The target is a bacterial thioredoxin, a thiol reductase. The site combines an acidic helical stretch bearing an exposed leucine with neighbouring loops, one of which presents a phenylalanine.

Target sequence: MKILNKYDDIMQFIENNAAVLLYFSGKNCSVCTVLKPKIKESFETHFPKIVLVEVPTDEALETTAKFGVFSLPTMILYIEKKEFLKRGRNMSVPLFVEEVKRVYELYFEDKK

Starting nanobody: EVQLVESGGGLVQAGGSLRLSCVASGITISKNRTAWYRQPPGNERDWVATIYEDKTAYADSVKGRFTVSRDNAKNTLYLQMNSLEPEDTATYYCWDLNYEIWGQGTLVTVSS

The predicted pose of the binder on its target:
């Protein structure tokens, strides 16, 4: 995953890429450690046009707050500069993939 | 059992100062990521300031006027608010990320 920690850098990245998933992590977050590889593998398999960005929140207090992140991990999906999905630690990876798939297909596969 | 209790709110004239306190019970906040948020009347809850270890961060609207601090011996988070403006009128909440809990809030009213 690409690592960004400054709010303005992340916003610029979202503006310059068609689809971005932000993954907010913490140093002492065991759920973050377990969930990250599952999300990475699932998205690389199913959503190659979505760029994955990790935000290490221990180094990004202001950024974390500005994105409204109240728990770790938190995932936020942006497509064309708009937030589409936001999910926390109690999410089901298969269900999240299905939610993302519906949005992904609308944006990238049904152009005609 | 586990509780955050804010105090120190009240009515103050523009240009004045207030110091808010957040006393933690049933948990120790000395190493936690703790924050102040505020909810203006009829609006959503906005981030104000965060303290984590020896780091602090502030919303742009309060930088230079507000200071977040912690007294570990008293298990208490503080918010020193100077040069208050009518736009600072809100209910102020204490938040602890490690326990994912909110206090009940303390009202600050800034008159012009």
């Amino acid at each position: 995953m690409k690592i960004l920690n400054k709010y303005d850098d992340i916003m610029q990245f979202i503006e310059n890429n068609a689809a971005v998933l932000l993954y907010f992590s913490g140093k002492n977050c065991s759920v973050c450690t377990v969930l990250k590889p599952k999300i990475k593998e699932s998205f690389e398999t199913h959503f190659p046009k979505i760029v994955l960005v990790e935000v290490p929140t221990d180094e990004a207090l202001e950024t974390t707050a500005k994105f409204g992140v109240f728990s770790l991990p938190t995932m936020i999906l942006y497509i064309e500069k708009k937030e589409f999905l936001k999910r926390g630690r109690n999410m089901s990876v298969p269900l999240f993939v299905e939610e993302v798939k519906r949005v992904y297909e609308l944006y990238f596969e049904d152009k005609k | 059992e586990v509780q955050l209790v804010e105090s120190g709110g009240g009515l103050v004239q523009a240009g004045g100062s207030l110091r808010l306190s957040c006393v933690a019970s049933g948990i120790t906040i000395s190493k936690n990521r703790t924050a102040w948020y505020r909810q203006p009347p009829g609006n959503e809850r906005d981030w104000v300031a965060t303290i984590y270890e020896d780091k602090t961060a502030y919303a742009d609207s309060v930088k230079g006027r507000f200071t977040v601090s912690r007294d570990n011996a008293k298990n208490t988070l503080y918010l020193q608010m100077n040069s208050l403006e009518p736009e600072d009128t809100a209910t102020y909440y204490c938040w602890d990320l490690n326990y994912e809990i909110w206090g009940q809030g303390t009202l600050v009213t800034v008159s012009s």

All structures and effects here come from a predictive model rather than measurement, so real binding may differ. Numbering runs sequentially along each chain. Every mutation is made in the binder, on the best version so far, called the working design.

The binder's A57 rests against target L61 and E62. Does A to H at position 57 hurt binding? Yes, predicted binding suffers greatly. The mutant cannot be placed reliably on the target, perhaps because a ring does not fit where the methyl group sits.

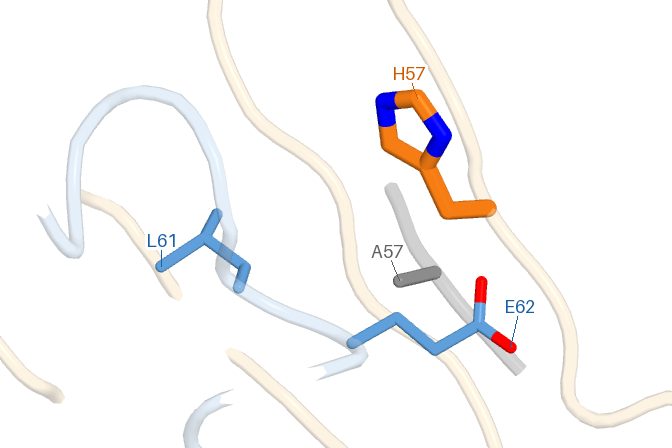
A to H at position 57, with the old side chain in gray, the new one in orange, and target L61 and E62 in blue. Here and below, any dashes link polar atoms that lie close in one sampled model; the description keeps to bonds found in a majority of the models.

Neither T34 in CDR1 nor N98 in CDR3 keeps steady contact with the target. Might T to L at position 34 with N to H at position 98 make a weaker binder? Not weaker, just about equivalent in the prediction. The replacements find no lasting partners either, and are not kept.

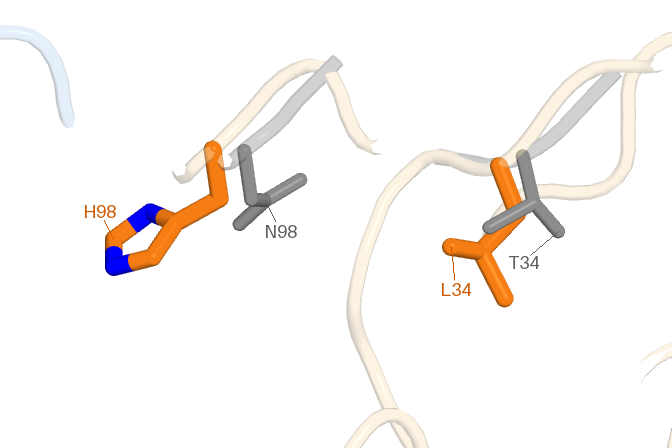
T to L at position 34 and N to H at position 98, with no target residue near enough to draw.

In CDR1, R33 forms a salt bridge with target D58, hydrogen-bonds to T57 and touches L61. What is R to Y at position 33 likely to do to binding? Enhance it, the model predicts. The tyrosine lies against target L61 and T64 and hydrogen-bonds to the L61 backbone. This may outweigh losing the arginine's bonds and some polar links elsewhere. The mutant becomes the working design.

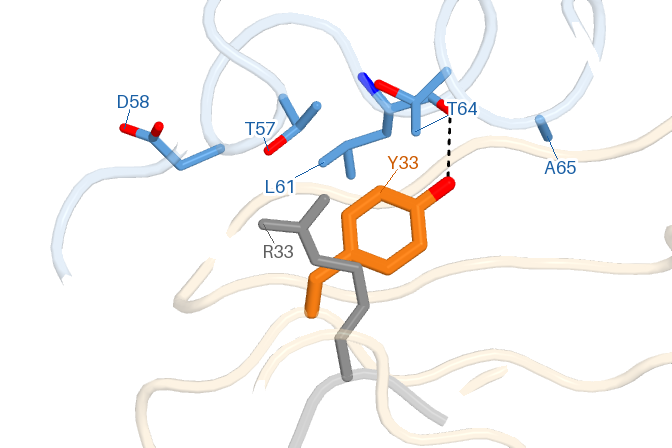
R to Y at position 33, beside target T57, D58, L61 and T64.

While Y33 holds that helical patch, CDR3's E100 touches target S71 and pairs with R89. Will a mutant with Y to E at position 33 and E to H at position 100 bind worse? Yes, it is expected to. Both newcomers make hydrogen bonds, but E33 brings negative charge near target D58, and H100 gives up the salt bridge. Either could be responsible.

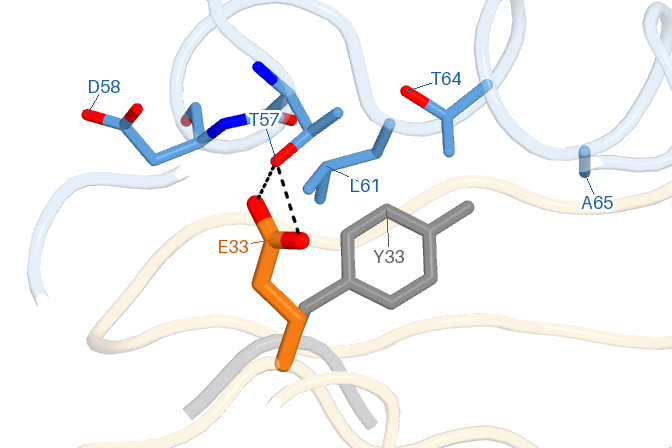
Y to E at position 33, beside target T57, D58, L61 and T64.

In CDR2, Y52 leans on target D58 and L61, and A57 on L61 and E62. Does Y to D at position 52 with A to F at position 57 weaken or strengthen binding? It sharply weakens predicted binding, leaving no dependable arrangement. Repulsion from target D58 and crowding at position 57 are both plausible.

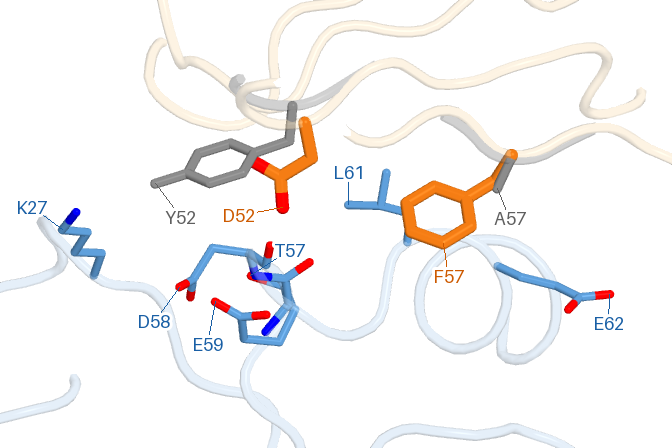
Y to D at position 52 and A to F at position 57, overlaid on the earlier pose near target D58, L61 and E62.

Near the binder's Y52, which touches target D58 and L61, K55 forms a salt bridge with target E59. How is binding affected by Y to F at position 52 with K to H at position 55? Very negatively, in the model, which cannot settle on a complex. Mostly neutral histidine probably replaces lysine poorly, though the two mutations are not separated here.

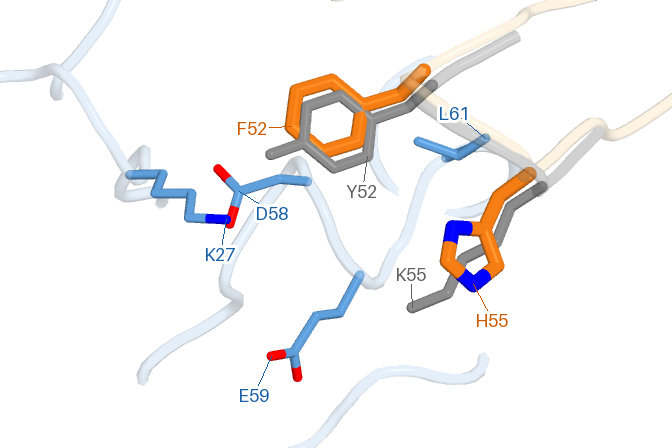
Y to F at position 52 and K to H at position 55, near target D58, E59 and L61.

CDR2's T50 sits against target L61. Does T to I at position 50 hurt binding? Yes, computed binding drops. Isoleucine touches the same leucine, so the contacts do not explain the loss.

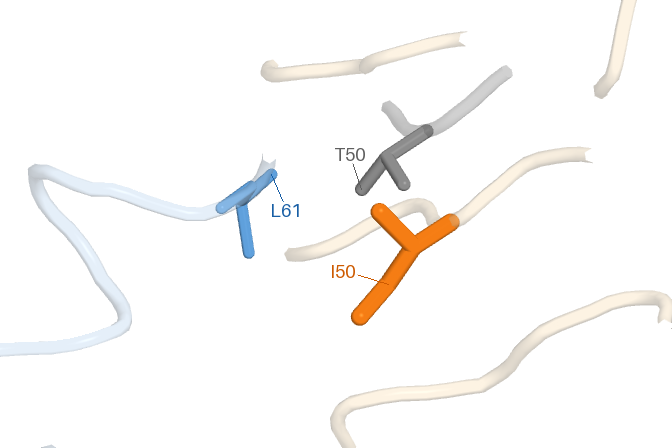
T to I at position 50, against target L61.

The binder's T50 and Y52 share target L61, with Y52 also reaching D58. Would T to K at position 50 with Y to H at position 52 make a weaker binder? Yes, a far weaker one by prediction, with no trustworthy placement. Putting a long, charged side chain against a leucine may be part of the cost.

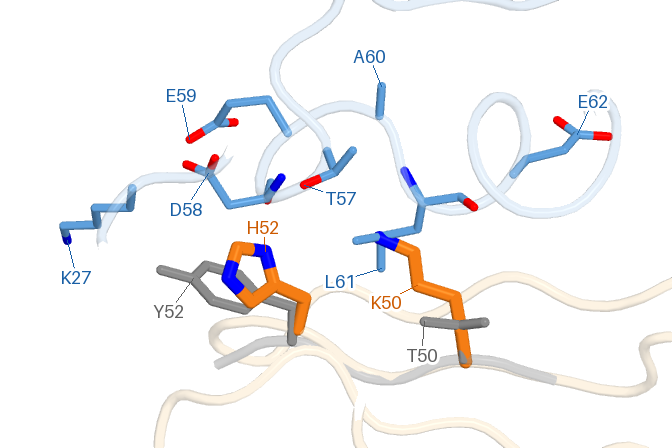
T to K at position 50 and Y to H at position 52, overlaid on the earlier pose near target D58 and L61.

The binder's I51 has no steady partner, while neighbouring Y52 meets target D58 and L61. What is I to P at position 51 with Y to V at position 52 likely to do? Greatly diminish predicted binding. The docking becomes uncertain, possibly because proline distorts the strand or valine cannot cover what the ring does.

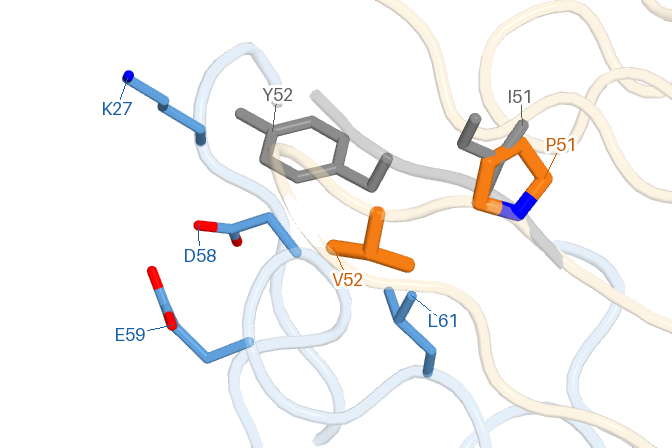
I to P at position 51 and Y to V at position 52, overlaid on the earlier pose near target K27, D58 and L61.

Return to the binder's K55 and its salt bridge with target E59. Is K to V at position 55 going to make binding worse? Yes, much worse in the model. Valine touches target L61 but cannot pair with E59, suggesting that charge matters more here than added hydrophobic contact.

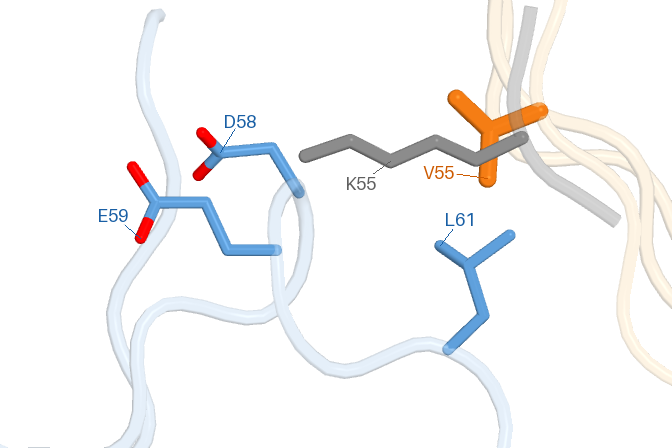
K to V at position 55, near target D58, E59 and L61.

CDR2's T56 only grazes target L61, and CDR3's W95 presses on target F70. Does T to Q at position 56 with W to I at position 95 weaken or strengthen binding? It strengthens predicted binding, and both mutations join the working design. Each keeps its partner, but the binder's Y33 shifts, trading target T64 and the L61 backbone bond for G26, T57 and a bond to the K27 backbone. A smaller residue at position 95 may let the binder settle differently, although neither mutation can be credited alone.

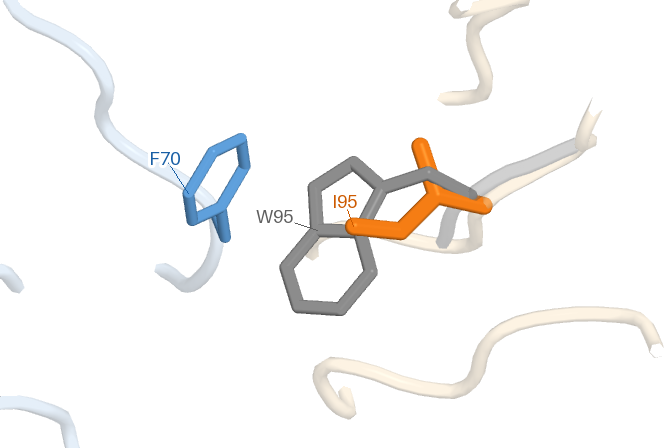
W to I at position 95 beside target F70, with the old binder overlaid on the new pose.

In CDR3, D96 lacks a steady contact and Y99 just brushes target R89. How is binding affected by D to T at position 96 with Y to D at position 99? Negatively, the model says. D99 gains a salt bridge with target R89 and T96 skims F70, so the contacts leave the decline unexplained.

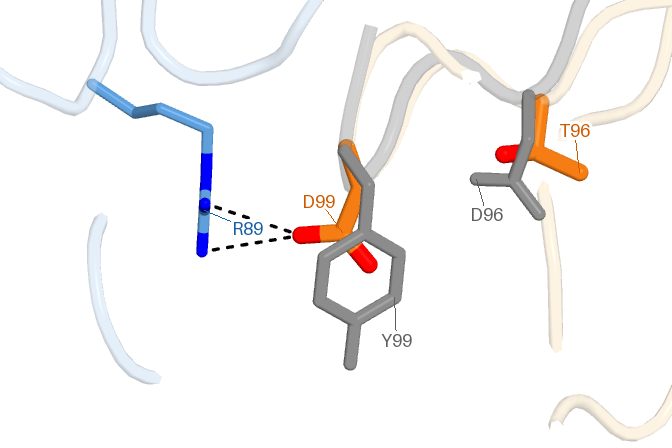
D to T at position 96 and Y to D at position 99, near target R89.

The binder's E100 now lies against target F70 and S71, hydrogen-bonding to the serine. Does E to L at position 100 hurt binding? Yes, it is predicted to. Leucine keeps both neighbours but cannot make the bond, which likely accounts for the loss.

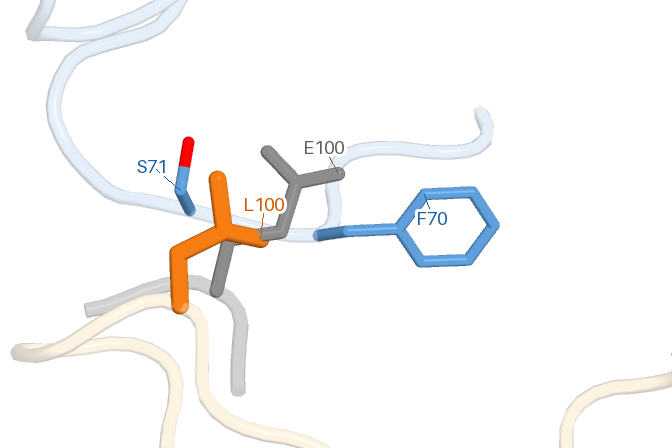
E to L at position 100, beside target F70 and S71.

Besides pairing with target E59, the binder's K55 now hydrogen-bonds to the target's D58 backbone. Might K to N at position 55 make a weaker binder? Yes, weaker as computed. Asparagine hardly reaches target D58 and L61, so polarity seems insufficient without lysine's length and charge.

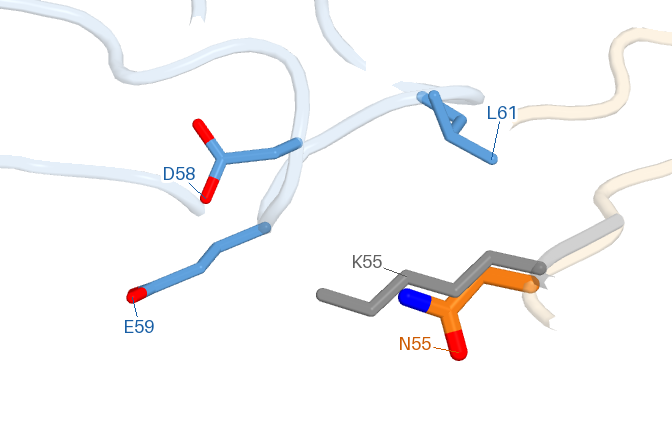
K to N at position 55, near target D58, E59 and L61.

While K55 holds target D58 and E59, the binder's N98 now bonds to the backbone of target N28 and, through its own backbone, to R89. What is K to G at position 55 with N to T at position 98 likely to do? Diminish modelled binding severely. Glycine loses both of lysine's bonds, and threonine keeps only the R89 link. The other lysine mutants implicate position 55, though both losses may count.

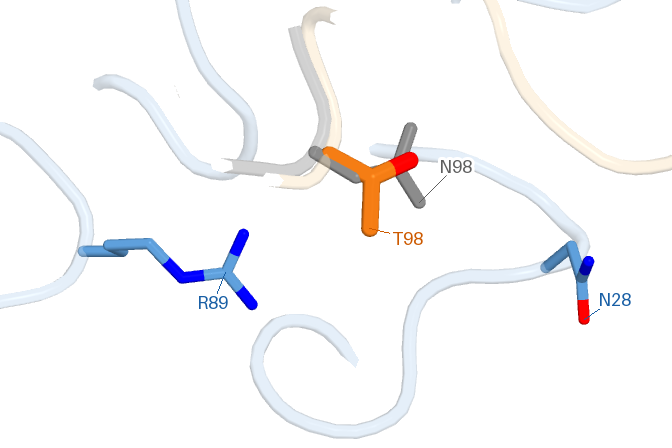
N to T at position 98, near target N28 and R89.

In CDR1, K31 brushes target N28, while Y33 nestles among target G26, T57, D58, L61 and L72 and bonds to the K27 backbone. Will a mutant with K to E at position 31 and Y to F at position 33 bind worse? Yes, by prediction. Phenylalanine preserves the packing but loses the hydrogen bond, a plausible cause. E31 still just brushes N28, but its reversed charge could also contribute.

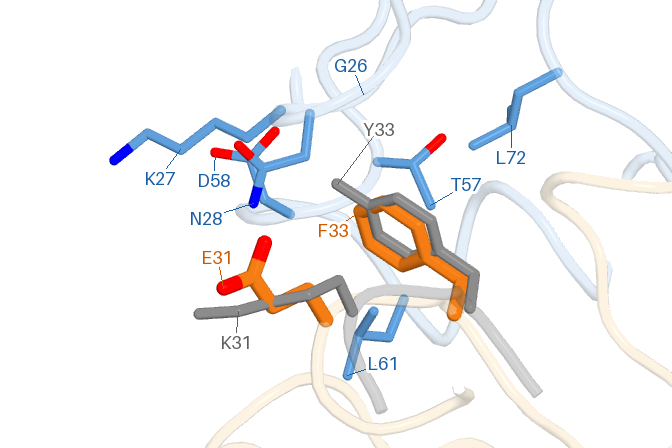
K to E at position 31 and Y to F at position 33, near target K27, N28, D58 and L61.

The binder's T34 has no steady partner, and Y99 only skims target R89. Does T to L at position 34 with Y to H at position 99 weaken or strengthen binding? Neither; predicted binding holds about steady. Neither replacement consistently meets the target, which probably explains why, and the working design stays unchanged.

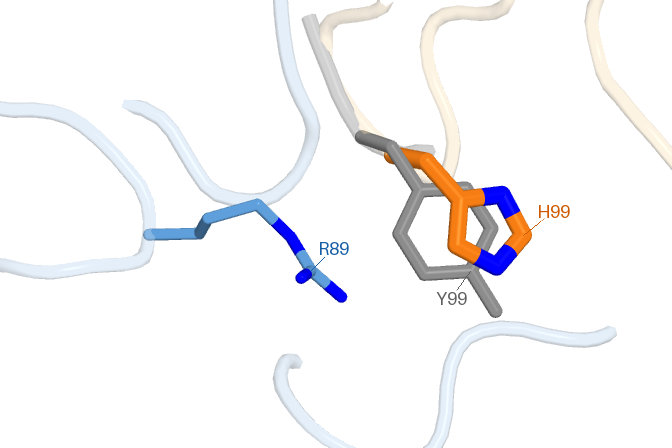
Y to H at position 99, near target R89.

The binder's K31 lightly touches target N28, while Y52 now hydrogen-bonds to that asparagine and rests on target D58. How is binding affected by K to R at position 31 with Y to F at position 52? Positively, in the prediction, and both are kept. Arginine lies along target N28, bonding through both side chain and backbone, while phenylalanine contacts target K27, N28 and D58. The binder's Y33 also gains packing against K27. Arginine may take over the lost hydroxyl's role, but neither mutation is tested alone.

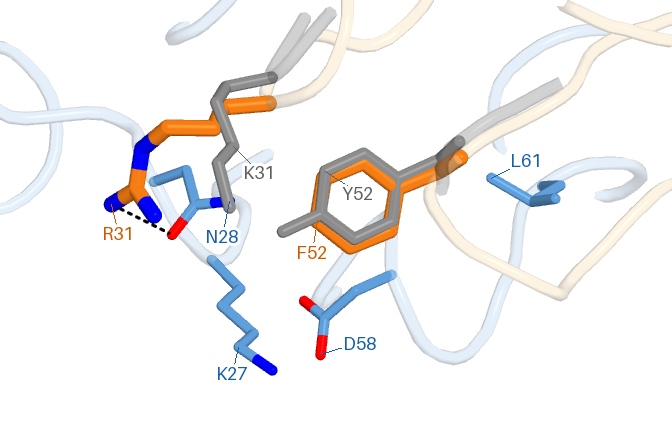
K to R at position 31 and Y to F at position 52, near target K27, N28 and D58.

The best design overall carries R31, Y33, F52, Q56 and I95. It is predicted to bind far better than the starting nanobody, with a confidently modelled interface.

Final sequence: EVQLVESGGGLVQAGGSLRLSCVASGITISRNYTAWYRQPPGNERDWVATIFEDKQAYADSVKGRFTVSRDNAKNTLYLQMNSLEPEDTATYYCIDLNYEIWGQGTLVTVSS

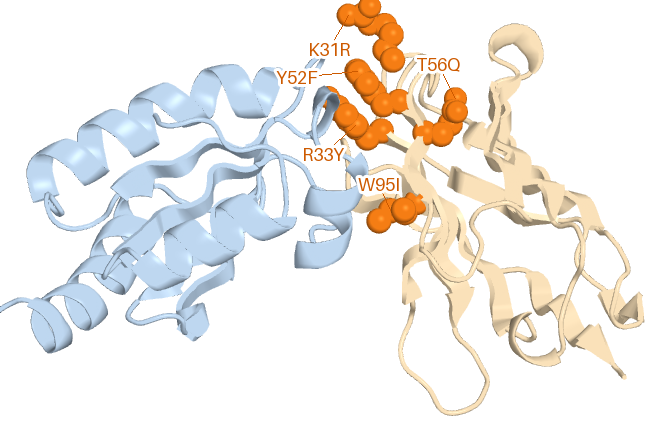
The final complex, with the target in pale blue, the binder in pale orange and the mutated side chains as orange spheres.

For this target, the predictions favor a binder that grips the acidic helical stretch and its neighbouring loops together. The clearest preference is lysine at position 55, facing target E59, since every mutant replacing it fares worse. Aromatic rings suit positions 33 and 52: tyrosine at 33 combines broad packing with a backbone hydrogen bond, and phenylalanine at 52 works alongside an arginine at 31 that engages target N28. Around target F70, the favored design places Y37, I95, L97 and W102, with E100 hydrogen-bonding to target S71.

The predictions also favor keeping the small T50 and A57 against target L61, while positions 34 and 99 tolerate some substitutions. They argue against bulk at 50 or 57, against leucine at 100 and, less certainly because those mutations come in pairs, against acidic residues at 33 or 52 near target D58.